Engineer: The target is a bacterial carrier domain-containing protein: MKDKIETIILEALNEVLEDNGIDHKLNSEDILFGDKGILDSMDLVNALVEIESRIADEFDKDISIVNEKAFSMKNSPFSNVNRLTEFVSELV

The starting nanobody is: QVQLQESGGGLVQPGGSLRLSCAASGDISKLLKEGWYRQSPGKQRELVATIASRTRTKHVYSVKGRFTISRENAKNAWYLQMNSLKPEDTGVYYCHALDGGLHFSWGQGTQVTVSS

How does it sit?

Analyst: All structures and effects here come from comparing computed models, not from measurement. Numbering is sequential along each chain. In CDR1, Leu32 rests on target Ser41, Met42 and Val45, while Lys33 meets target Val66. In CDR2, Ala52 touches target Val49 and Lys58 pairs with target Glu52. CDR3 sets Leu102 and Phe104 against target Phe71. Framework Tyr61 and Trp106 hydrogen-bond to target Asp62 and Glu68, respectively.

Engineer: What does arginine in place of Lys58 do to binding?

Analyst: Predicted binding is about unchanged. Arginine keeps the salt bridge to target Glu52, adds one to Asp62 and touches Val49, yet these contacts bring no clear gain. The starting design remains the current lead.

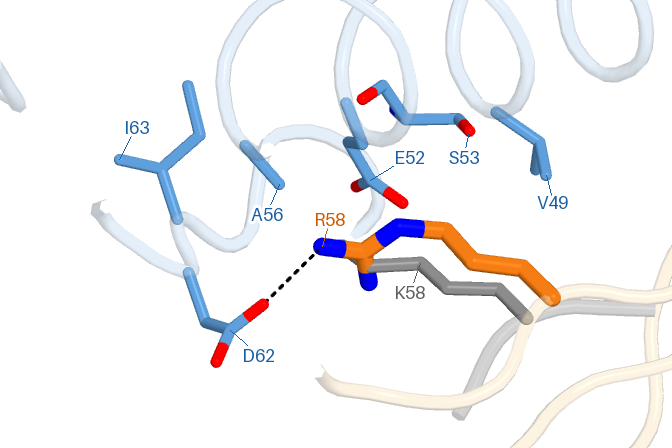
Arginine (orange) in place of Lys58 (gray), with target Val49, Glu52 and Asp62 in blue. Dashes in these pictures mark polar contacts in a single prediction; the discussion ignores those that don't recur across predictions.

Engineer: Would binding suffer with histidine in place of Leu98, in CDR3?

Analyst: Yes, severely, the prediction says. Leucine only grazes target Val45 and Val66, and the variant cannot be placed reliably. A polar ring may suit those greasy neighbours poorly.

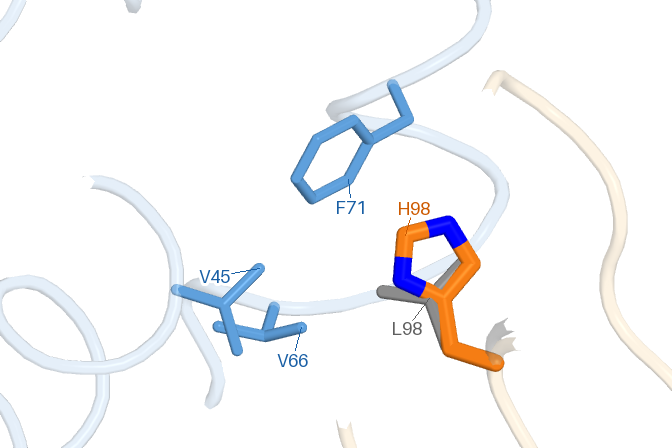
Histidine in place of Leu98, overlaid on the earlier pose, near target Val45, Val66 and Phe71.

Engineer: Is isoleucine in place of Arg56, in CDR2, expected to enhance or reduce affinity?

Analyst: It is expected to do neither. Arginine brushes target Asp19 and Asn46, while isoleucine packs against Asn46. The charge seems dispensable in this design.

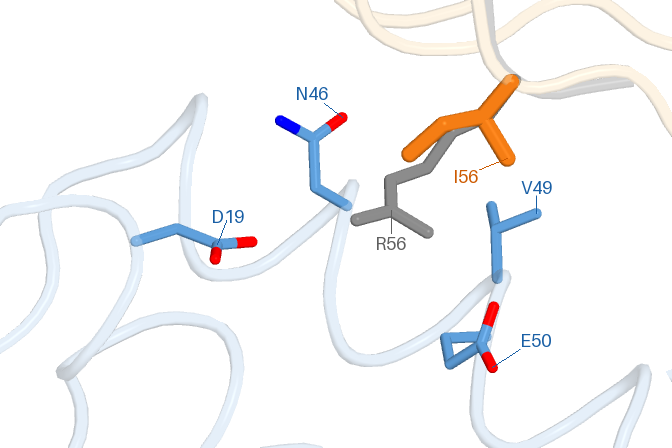
Isoleucine in place of Arg56, near target Asp19 and Asn46.

Engineer: Would arginine in place of Gly100 and threonine in place of Phe104, both in CDR3, make a stronger or weaker candidate?

Analyst: Much weaker as modelled, with no dependable pose. Glycine hardly reaches target Ser41, but phenylalanine covers target Val66, Asn67, Glu68 and Phe71. Losing that ring is a plausible cause, though either substitution could be responsible.

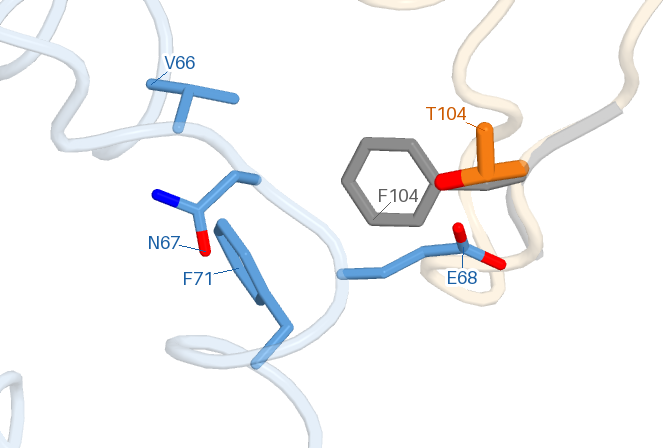
Threonine in place of Phe104, overlaid on the earlier pose, near target Val66, Asn67, Glu68 and Phe71.

Engineer: What follows from valine in place of Leu102?

Analyst: Predicted binding weakens. Leucine lies against target Phe33 and Phe71. The variant's placement is uncertain, but valine may be too short to reach both rings.

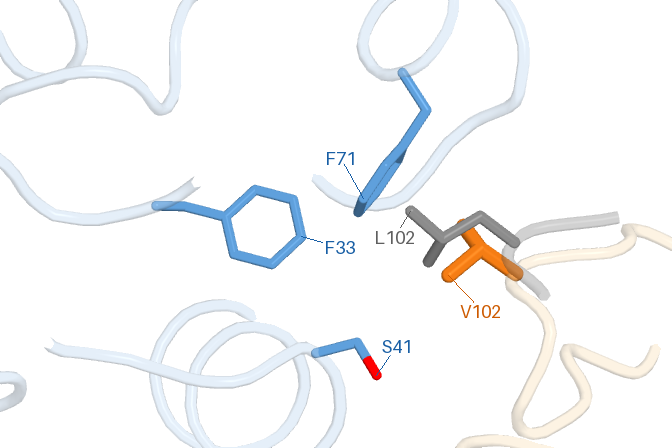
Valine in place of Leu102, near target Phe33 and Phe71.

Engineer: Would binding suffer with leucine in place of both Arg56 and Phe104?

Analyst: Yes, it is predicted to, and the docking is unresolved. Since position 56 tolerates the similar isoleucine, suspicion falls on losing the flat ring against target Val66 and Phe71, though this round cannot separate the two.

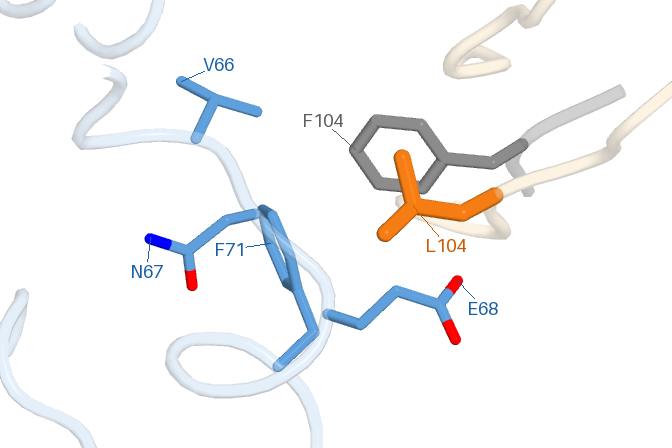
Leucine in place of Phe104, near target Val66, Asn67, Glu68 and Phe71.

Engineer: Should alanine in place of Ser53, in CDR2, raise or lower affinity?

Analyst: Neither is expected. The binder's serine skims target Met42 and Asn46, and alanine settles against Met42. The hydroxyl apparently contributes little at this stage.

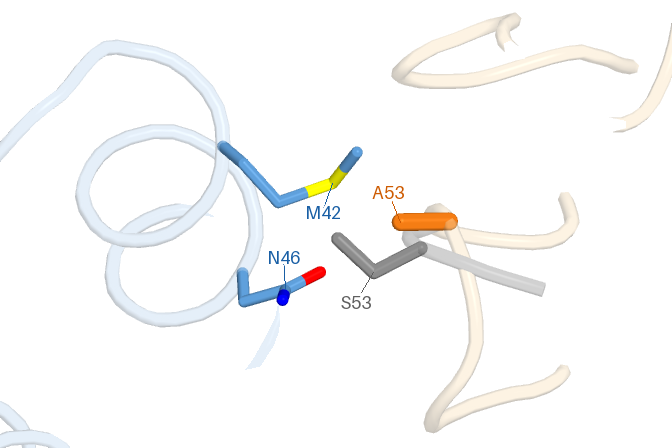
Alanine in place of binder Ser53, near target Met42 and Asn46.

Engineer: Is the candidate stronger or weaker with asparagine in place of Leu32 and lysine in place of Phe104?

Analyst: Far weaker, by prediction, and no trustworthy arrangement emerges. Polar side chains replace hydrophobic ones at two target patches, around Met42 and around Phe71. Burying either could be costly, but their shares are unknown.

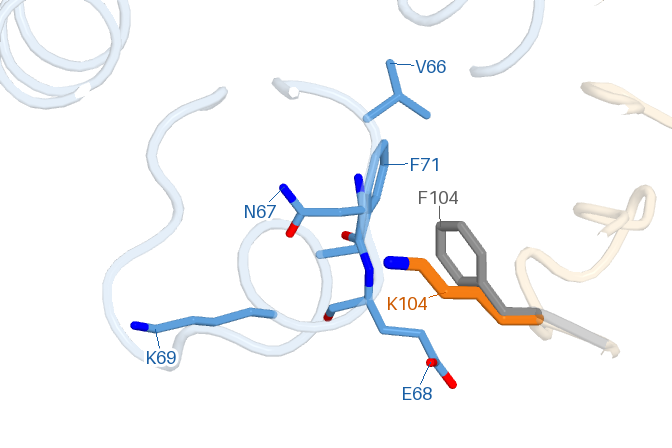
Lysine in place of Phe104, overlaid on the earlier pose, near target Val66, Glu68, Lys69 and Phe71.

Engineer: What consequence does leucine in place of the binder's Ser53 have?

Analyst: Essentially none for computed binding. Leucine leans on target Asn46, which serine only skims, and binder Arg56 picks up target Val49. As with alanine, extra packing brings no evident advantage.

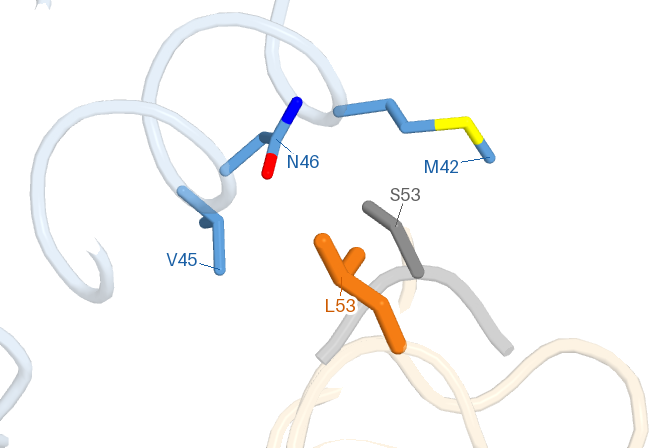
Leucine in place of binder Ser53, near target Met42, Val45 and Asn46.

Engineer: Would threonine in place of Leu98 hurt binding?

Analyst: Yes, modelled binding suffers, though less than with histidine, and the new contacts are uncertain. Both results suggest that leucine's nonpolar bulk near target Val45 and Val66 matters more than its light contact implies.

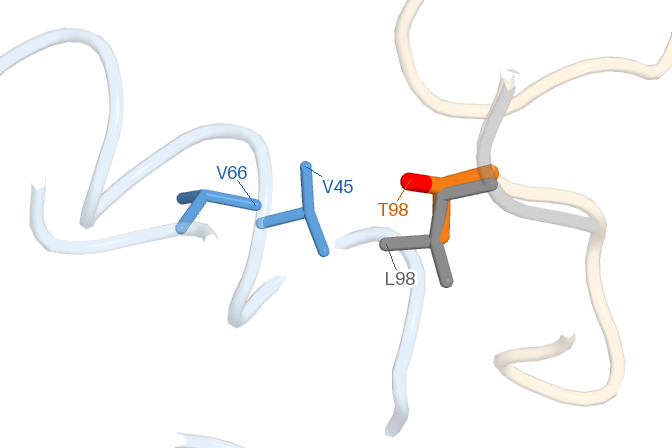
Threonine in place of Leu98, near target Val45 and Val66.

Engineer: Is glutamine in place of binder Ser53, with leucine in place of Phe104, likely to enhance or reduce affinity?

Analyst: It is expected to reduce it sharply, leaving no credible pose. The ring against target Phe71 is gone again. The drop exceeds that of the earlier pair containing leucine at 104, so the accompanying substitution may matter too.

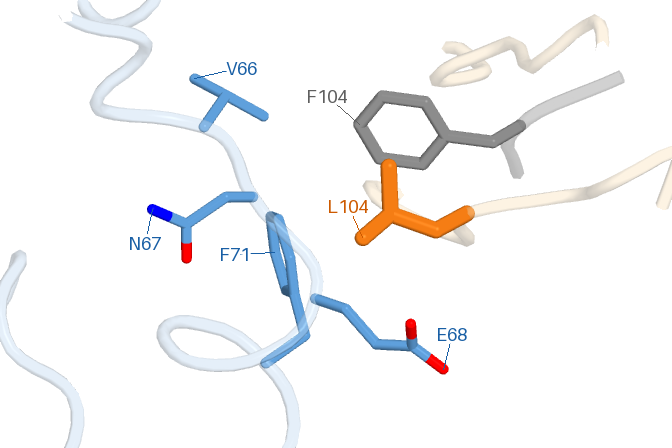
Leucine in place of Phe104, beside target Val66, Asn67, Glu68 and Phe71.

Engineer: Would leucine in place of Lys33 give a stronger or weaker candidate?

Analyst: Stronger, the prediction suggests. Lysine's hydrogen bond to the backbone of target Val66 disappears, but leucine packs against both Val45 and Val66, which probably prefer a hydrocarbon to a charge. Elsewhere, binder Ala52 gains contact with target Asn46, and binder Lys64 forms a salt bridge with target Asp57. This becomes the current lead.

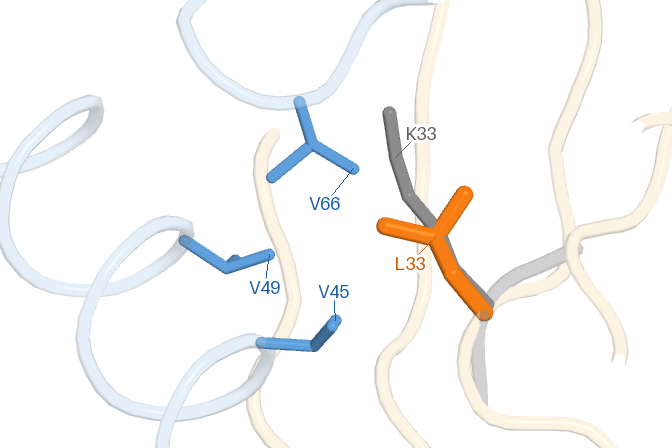
Leucine in place of Lys33, near target Val45, Val49 and Val66.

Engineer: What do serine in place of Thr55 and arginine in place of Lys58, both in CDR2, do to that lead?

Analyst: Predicted binding strengthens. Neither residue at 55 makes steady target contact. Arginine retains lysine's salt bridge to target Glu52 and hydrogen bond to the Ile63 backbone, and its broader charged group also reaches Asp62. That may help, but arginine alone is neutral in the starting design, so neither substitution can take the credit. Both are carried forward.

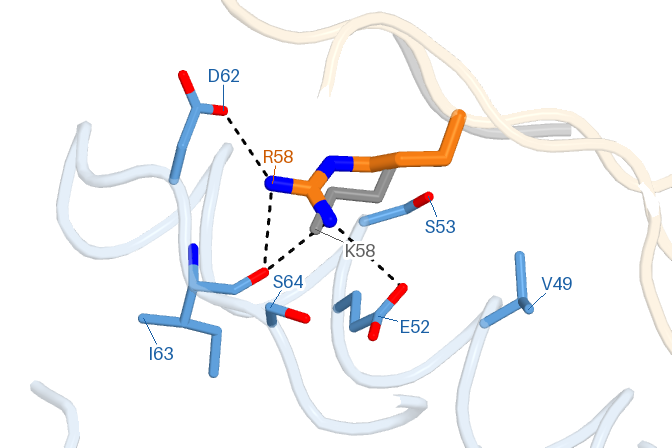
Arginine in place of Lys58, near target Glu52, Asp62 and Ile63.

Engineer: Would binding suffer with threonine in place of Ala52?

Analyst: No, it is predicted to improve. Alanine rests against target Asn46. Threonine keeps that contact, adds a hydrogen bond to it and touches Val49, while binder Arg54 also gains packing against target Asn46. A hydroxyl and a methyl seem suited to this partly polar spot. Threonine joins the current lead.

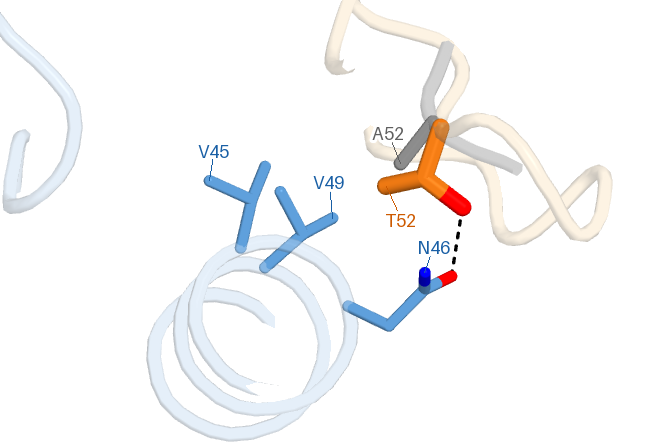
Threonine in place of Ala52, near target Val45, Asn46 and Val49.

Engineer: Should glycine in place of Leu32 enhance or reduce affinity?

Analyst: A reduction is expected. Leucine covers target Ser41, Met42 and Val45, whereas glycine scarcely reaches the latter two. Binder Leu33, Ser53 and Arg54 also lose contacts with target Val66, Met42 and Asp43, respectively. New contacts elsewhere, including backbone hydrogen bonds to target Ser41 and Asn46, apparently fail to compensate. Leucine stays.

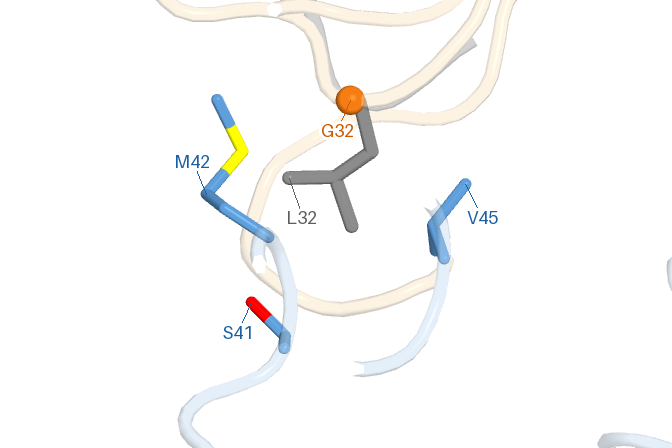
Glycine in place of Leu32, near target Ser41, Met42 and Val45.

Engineer: Would proline in place of Leu98 make a stronger or weaker candidate?

Analyst: Far weaker, as modelled. In the current lead, leucine packs against target Phe71, while the variant has no well-defined placement. Proline is nonpolar, but it lacks leucine's reach and may distort the base of CDR3.

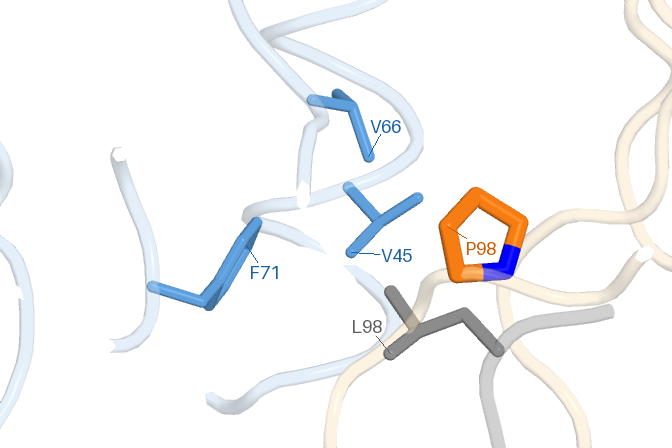
Proline in place of Leu98, overlaid on the earlier pose, near target Val45, Val66 and Phe71.

Engineer: Which design comes out best?

Analyst: The one with leucine in place of Lys33, threonine in place of Ala52, serine in place of Thr55 and arginine in place of Lys58. It is predicted to bind far better than the start, with a confidently modelled interface: QVQLQESGGGLVQPGGSLRLSCAASGDISKLLLEGWYRQSPGKQRELVATITSRSRTRHVYSVKGRFTISRENAKNAWYLQMNSLKPEDTGVYYCHALDGGLHFSWGQGTQVTVSS

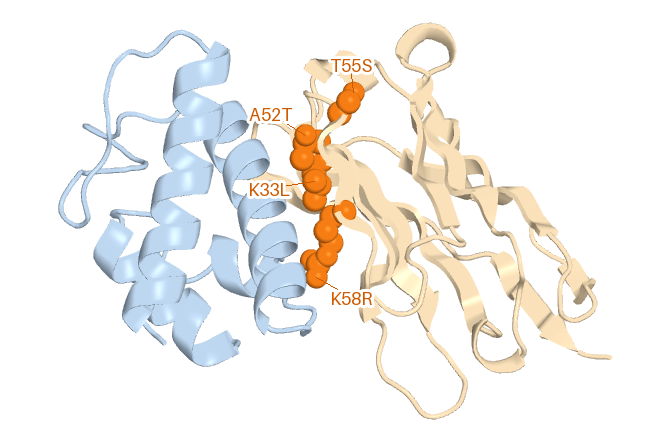
The final complex, with the target pale blue, the binder pale orange and the substituted side chains as orange spheres.

Engineer: What does this target want from a binder?

Analyst: The predictions favor substantial hydrophobic side chains in CDR1 and CDR3: Leu32 and Leu33 over target Met42, Val45 and Val66, and Leu98, Leu102 and Phe104 around target Phe71. In CDR2 they favor a small hydrogen-bonding residue, Thr52, beside target Asn46. Binder Arg54, Arg56, Arg58 and Lys64 meet the target's acidic residues, although an extra salt bridge does not guarantee a gain, and positions 53 and 56 tolerate the single substitutions tried.

They argue against shrinking Leu32 or Leu102, and against polar residues or proline at 98. They also favor keeping the ring of Phe104: it is never changed alone, but every variant lacking it fares worse.